The target was a DUF2384 domain-containing protein from Geoalkalibacter subterraneus.

Target sequence: MSVAEIIDYPQSLSDWVTTARSGIPRRVLDELAGLLGVKVADLAPQLHVSARTLNRYGADKLLPADLSERILIILRTYERAREVFGDPVKASAWLKRPNRVLGGQTPLDLLDTIFGTEQIMNLLGRIEHGVYS

Starting antibody Fv, with each chain numbered sequentially: VH: EVQLQESGPSLVKPSQTLSLTCSVTGDSVSTGMWSWIRKFPGNKLEYMGYIFVSGITGYHPSLKSRISITRDTSKNQHYLQLSSVTTEDTATYYCANNMLVYWGEGTLVTVSA VL: DIVLTQSPATLSVTPGDSVSLSCRASQSIDSRLHWYQQKSHESPRLLIKYASTLESGIPSRFSGSGSGTDFTLSINSVETEDFGMYFCQQGDEFPLTFGGGTKLEIK

Structure prediction before any mutation:
């Protein structure tokens, strides 16, 4: 089972893979942090880099593939949450809210690994279909 | 197979807004990064900007005050608007996907009185 | 903006010749340099990505080399279908930029 099959997005996987490999502008990370209502430094654990490393990238620099991929994972999860909740404010709030189903961690906390990401995507699917309403 | 096709007027008067549509088949505009590029007379290519997931955009600094890239995911289209055009905006306009692998056929837009 | 300088501006050759096209960047872009071909009335076509990786479906007579600031596109034994414009493009910093192009024409 590939990462693509975890999210049920087989046609769009090629676009995400290609986007990660080409690199995304560092500025996209600033925009993502704004969408989530967090500081860029708060995303460093999920990105597997230090806040200092993030600050070294100029805003126009196209980021390495591995860092780009991790940013895209967070962004894709945010997009899925927007789709499920129908509202960007609710989506960002949910991603930041401690959740008892997640052992008191926030959904954003769990995006630091592929397994945590799988848990969040599954939880969003269950919410959408009324299982955890 | 991903295919892109530009459409819009071929003649625009100075000071008007140039509006172009990119229609995409074989992929979704809701994912990835979608770009506009133009080619001036004399073979100079300029990357104009992109629209990305969640509507995040980036624009060439020289165009920032005049450019808007938007999308309609229900029609699988993305759009270029360039306001206050002059004859220097005469070019062939292309839309393209991420990595600039798939390009539209291009559409020549002439700006003249 | 990163400036890409291509040379020569025009290269006149006979089919069967082997040629090299140069692209120089105003700052190091590591290997984030891509090559495109554009024939008359066609859209650009990606030939080489990341300085040296041949795009799927591109003939093996095309190859790329270089890193940092100096890059070369090589065509071994030019064929009649190869005549047209060649552009380099950097993917290291936004805005993405293109070289001024090299016209490959029949002698």

All structures and changes in binding described here were predicted by computer, and none was measured.

The first variant, with tyrosine in place of light Asp92, ranked far worse than the starting design, which remained the reference. In CDR-L3, the aspartate had formed a salt bridge with target Lys61 and a backbone hydrogen bond with target Leu62. Losing the charge pair may have been costly, but the variant could not be placed reliably on the target, so the cause stayed uncertain.

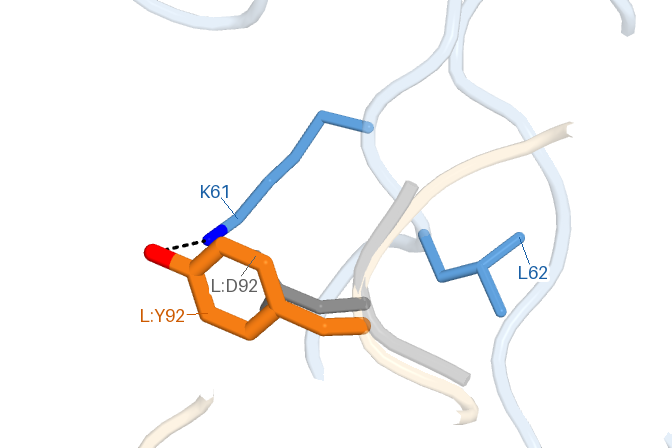
Tyrosine in place of light Asp92 near target Lys61 and Leu62, with the old side chain gray, the new one orange and target residues blue. Throughout, dashed lines are the polar contacts of just the one model drawn; the text goes by what most predictions agree on, which may be fewer bonds.

Isoleucine in place of light Phe94 gave a better predicted binder and became the reference. Both residues lay against target Asp60 and shared a backbone hydrogen bond with it, but isoleucine also reached target Leu62. This added nonpolar contact probably outweighed losses elsewhere, including a hydrogen bond from light Arg32 to the backbone of target Ser22.

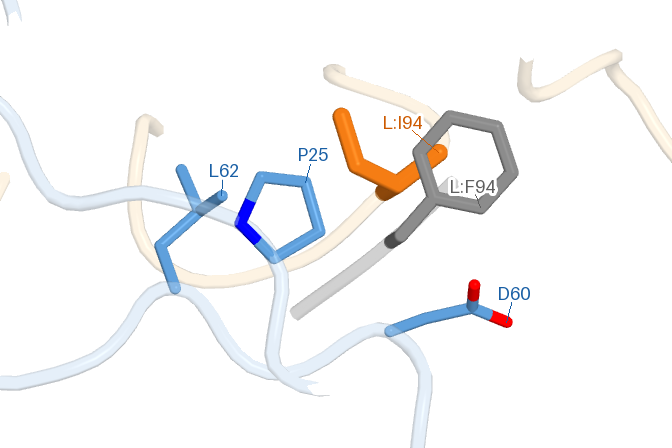
Isoleucine in place of light Phe94, with target Pro25, Asp60 and Leu62.

With valine in place of light Ile94, the antibody was predicted to bind more weakly, so isoleucine stayed. Valine, one carbon smaller, kept the backbone bond but no longer nestled against target Asp60 and Leu62. A branched side chain apparently needed isoleucine's reach here.

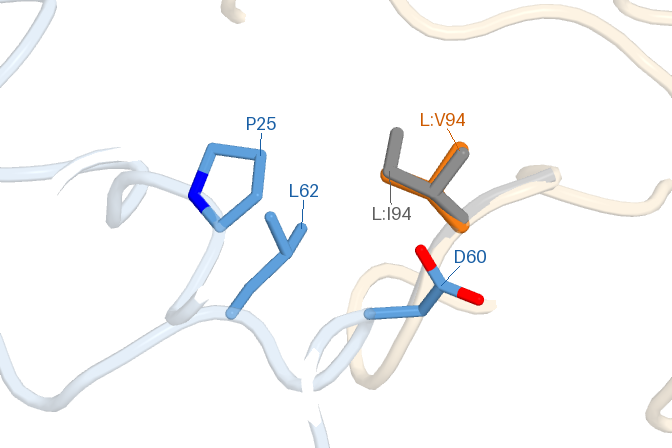
Valine in place of light Ile94, with target Pro25, Asp60 and Leu62.

Isoleucine in place of heavy Gly32 ranked better and was carried forward. This CDR-H1 glycine had only grazed target Thr19, whereas isoleucine rested on target Asp15, Trp16 and Thr19, probably filling vacant space. Heavy Asp27 also ceased to crowd the similarly charged target Asp15, although heavy Thr31 lost its hydrogen bond to that residue.

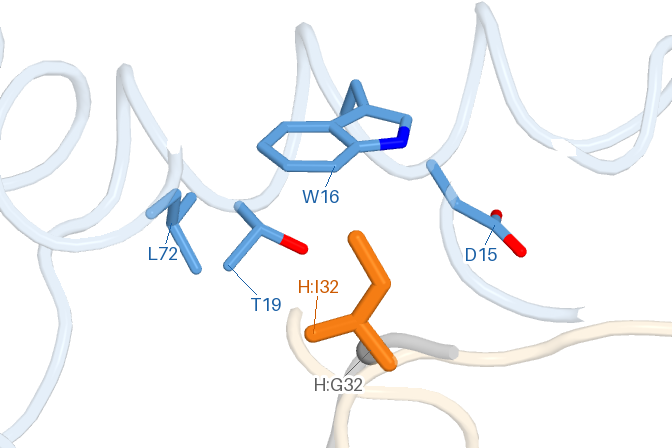
Isoleucine in place of heavy Gly32, with target Asp15, Trp16, Thr19 and Leu72.

A variant with leucine in place of heavy Ser54 and phenylalanine in place of heavy Ile56 was predicted to bind more tightly, and both CDR-H2 swaps entered the reference. Serine had lacked a lasting partner in the preceding design, while leucine met target Leu35, Leu75, Tyr78 and Glu79, a largely hydrophobic patch suited to its nonpolar side chain. Phenylalanine kept isoleucine's contacts with target Val28 and Glu31 and exchanged target Arg27 for Leu35. This comparison alone could not divide the credit.

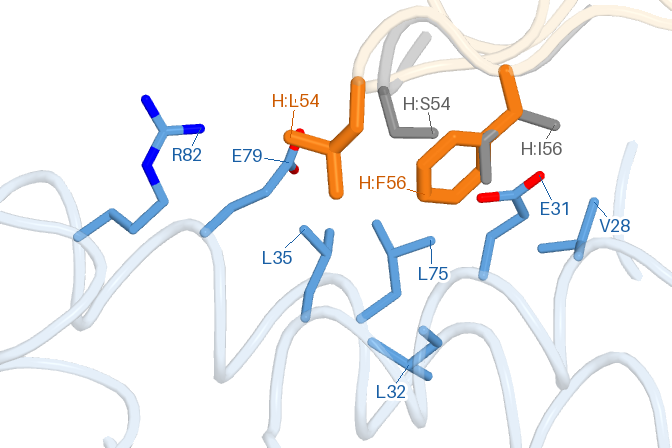
Leucine in place of heavy Ser54 and phenylalanine in place of heavy Ile56, with target residues including Val28, Glu31, Leu35, Leu75 and Glu79.

Proline in place of heavy Phe52 made a poorer predicted binder and was dropped. The aromatic ring had sat against target Ile24, Val28 and Leu75. With proline, the antibody shifted on the target, and the new residue only brushed target Asp8. CDR-H1 gained hydrogen bonds, but heavy Ile32 left target Trp16 and Thr19, and heavy Tyr50 left target Pro25. The ring seemed to anchor the whole arrangement, though proline's rigid backbone may also have disturbed the loop.

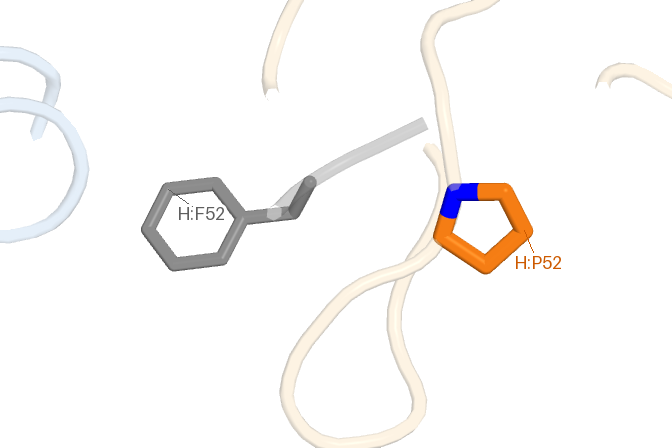
Proline in place of heavy Phe52, with the old binder overlaid on the new pose and no target residue near enough to draw.

Lysine in place of light Arg32 left the ranking about the same, and the reference kept arginine. In CDR-L1, arginine had leaned on target Leu62 and hydrogen-bonded to the backbone of target Leu62 and Leu63. Lysine lost these contacts while staying near the positive charge of target Lys61. The contacts did not explain why so little changed.

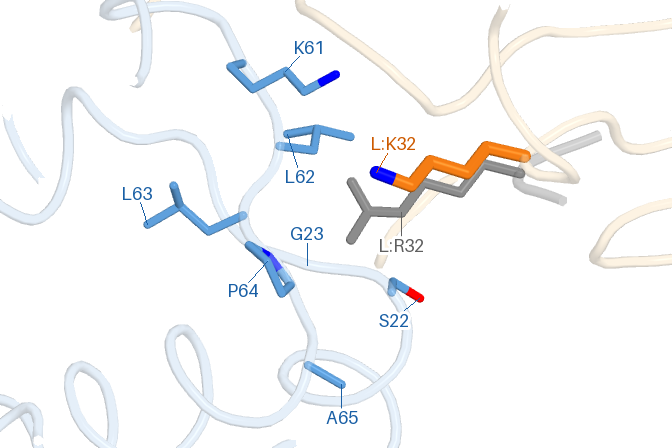
Lysine in place of light Arg32, with target Ser22, Gly23 and Lys61 through Ala65.

Isoleucine in place of heavy Phe56 ranked roughly level with the reference, which retained phenylalanine. Isoleucine still touched target Val28 and Glu31 but missed target Leu35, and heavy Asn98 lost its hydrogen bond to target Thr19. Because this swap undid half of the earlier pair at no evident cost, heavy Leu54 had probably supplied most of that gain.

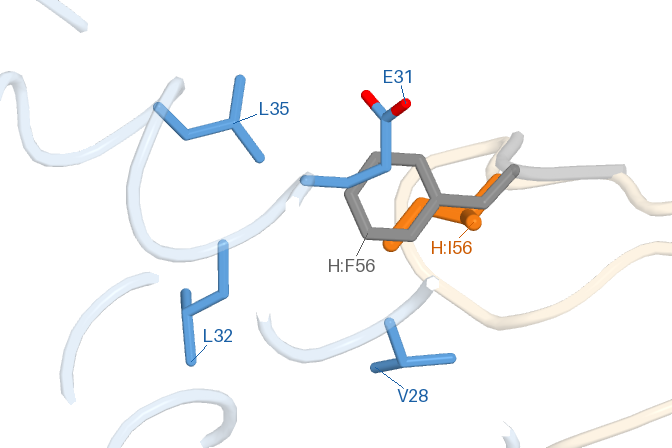
Isoleucine in place of heavy Phe56, with target Val28, Glu31, Leu32 and Leu35.

The variant with valine in place of light Arg32 was predicted to bind more weakly and was set aside. Valine removed the positive charge near target Lys61 but made no persistent contact with target Leu62, Leu63 or their neighbors. Since lysine had been tolerated without arginine's hydrogen bonds, length or basic character may have mattered more than those particular bonds.

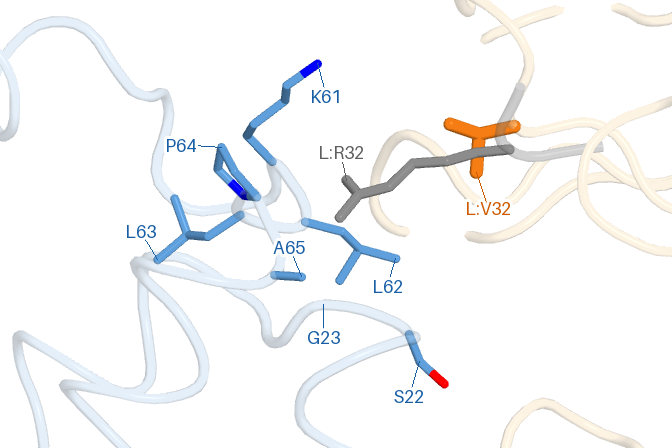
Valine in place of light Arg32, with target Ser22, Gly23 and Lys61 through Ala65.

Histidine in place of heavy Asn98 was predicted to bind about as tightly as the reference and was not adopted. This CDR-H3 position traded a hydrogen bond to target Thr19 for close contact with the same residue, while light Tyr50 lost a bond to the backbone of target Ser22. The ring's added surface may have offset the polar losses.

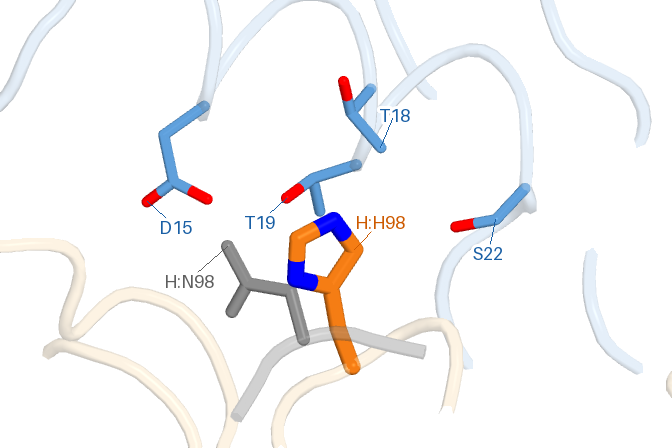
Histidine in place of heavy Asn98, with target Asp15, Thr18, Thr19 and Ser22.

Together, arginine in place of heavy Ser30 and tryptophan in place of heavy Phe52 ranked far worse, and neither was kept. Where serine had only skimmed target Asp15, arginine formed a salt bridge with target Asp8. Tryptophan held on to target Val28 and Leu75 and exchanged target Ile24 for Leu72, while neighboring heavy Val53 lost touch with target Leu75. The larger ring may have crowded the site, but neither swap was tested alone.

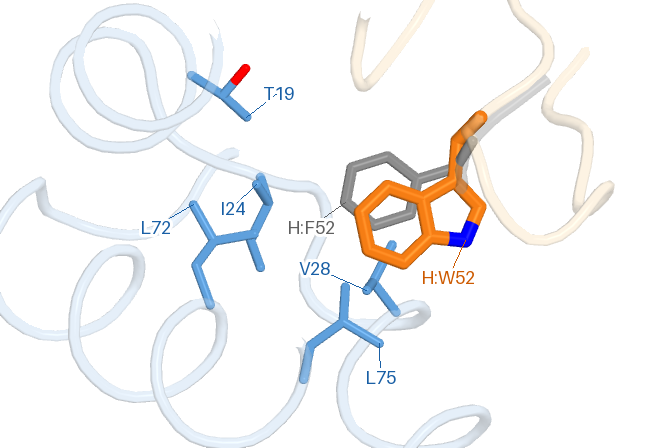
Tryptophan in place of heavy Phe52, with target Thr19, Ile24, Val28, Leu72 and Leu75.

Tyrosine in place of heavy Val53 produced a better predicted binder, which became the reference. Valine had reached only target Leu75. Tyrosine spread across target Pro10, Trp16, Leu75 and Glu79 and hydrogen-bonded to that glutamate, suggesting that a ring tipped with a hydroxyl suited this nonpolar surface with an acidic edge. Nearby, heavy Phe56 traded target Leu35 for Arg27, and the backbone of heavy Thr57 gained a hydrogen bond to the same arginine.

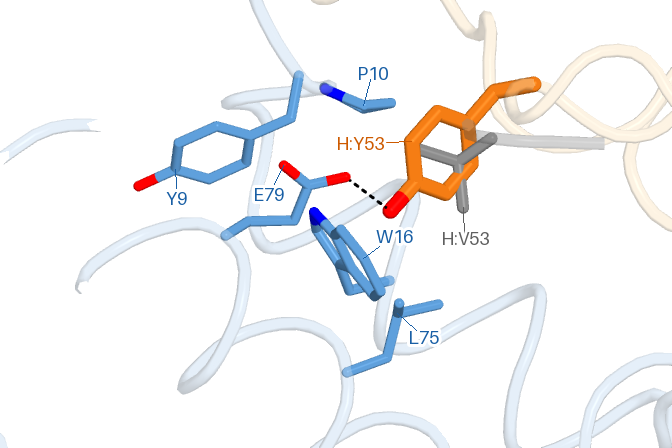
Tyrosine in place of heavy Val53, with target Tyr9, Pro10, Trp16, Leu75 and Glu79.

With phenylalanine in place of light Leu96, the antibody was predicted to bind much more weakly, so leucine stayed. The ring turned a glancing contact with target Leu62 into a full one. However, heavy Ile32 and Tyr53 both lost target Pro10, and heavy Leu54 lost target Leu35. Extra bulk in CDR-L3 may have unsettled the fit of the heavy chain.

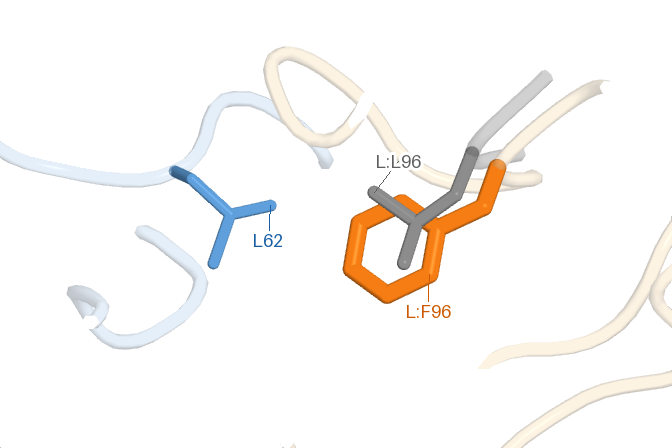
Phenylalanine in place of light Leu96, with target Leu62.

Tryptophan in place of heavy Ser28, combined with asparagine in place of heavy Phe56, ranked worse and left the reference unchanged. Serine had been at the fringe of target Ser12 and Ser14, and tryptophan found no stable partner. Asparagine scarcely reached target Arg27, Val28 and Glu31, which phenylalanine had covered, and the bond from heavy Thr57 to target Arg27 disappeared. Lost nonpolar coverage was a plausible cause, though a cost from the tryptophan could not be excluded.

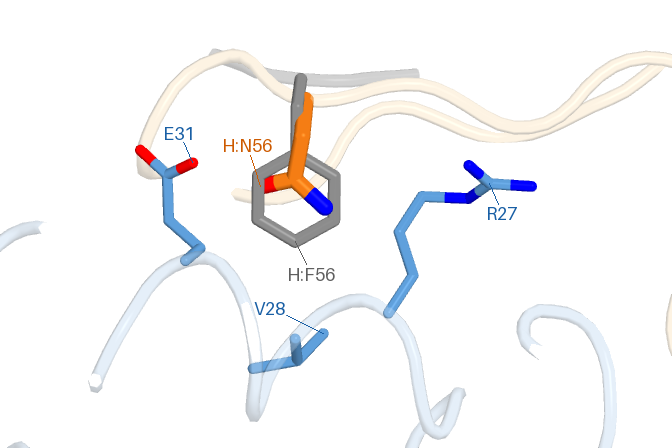
Asparagine in place of heavy Phe56, with target Arg27, Val28 and Glu31.

The best design overall carried light Ile94 and heavy Ile32, Tyr53, Leu54 and Phe56. It ranked far better than the starting antibody, and its interface was predicted with confidence.

Final sequence: VH: EVQLQESGPSLVKPSQTLSLTCSVTGDSVSTIMWSWIRKFPGNKLEYMGYIFYLGFTGYHPSLKSRISITRDTSKNQHYLQLSSVTTEDTATYYCANNMLVYWGEGTLVTVSA VL: DIVLTQSPATLSVTPGDSVSLSCRASQSIDSRLHWYQQKSHESPRLLIKYASTLESGIPSRFSGSGSGTDFTLSINSVETEDFGMYFCQQGDEIPLTFGGGTKLEIK

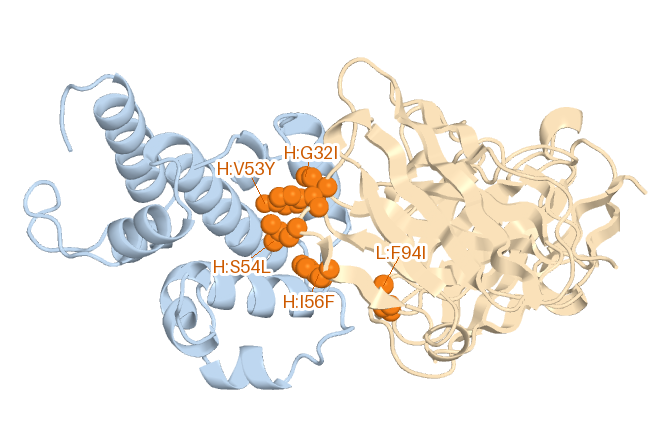
The whole final complex, with the target pale blue, the binder pale orange and side chains that differ from the start as orange spheres.

The predictions favored a heavy chain that covered the target's nonpolar helical surface closely. Heavy Phe52 sat on target Val28 and Leu75, heavy Ile32 on target Trp16 and Thr19, and heavy Leu54 on target Leu35 and Leu75, while heavy Tyr53 combined a broad ring with a hydrogen bond to target Glu79. Heavy position 56 accepted either phenylalanine or isoleucine, and heavy position 98 either asparagine or histidine. Against the target loop from Asp60 to Leu63, the preferred light chain offered an acidic residue at 92, isoleucine at 94 and a long basic side chain at 32.

The predictions disfavored tyrosine at light 92, valine at light 32 or 94, phenylalanine at light 96 and proline at heavy 52. Tryptophan at heavy 52 and asparagine at heavy 56 were also suspect, though each appeared only alongside another swap. Added bulk was favored where it appeared to fill open space, but a new contact or salt bridge did not by itself ensure tighter predicted binding.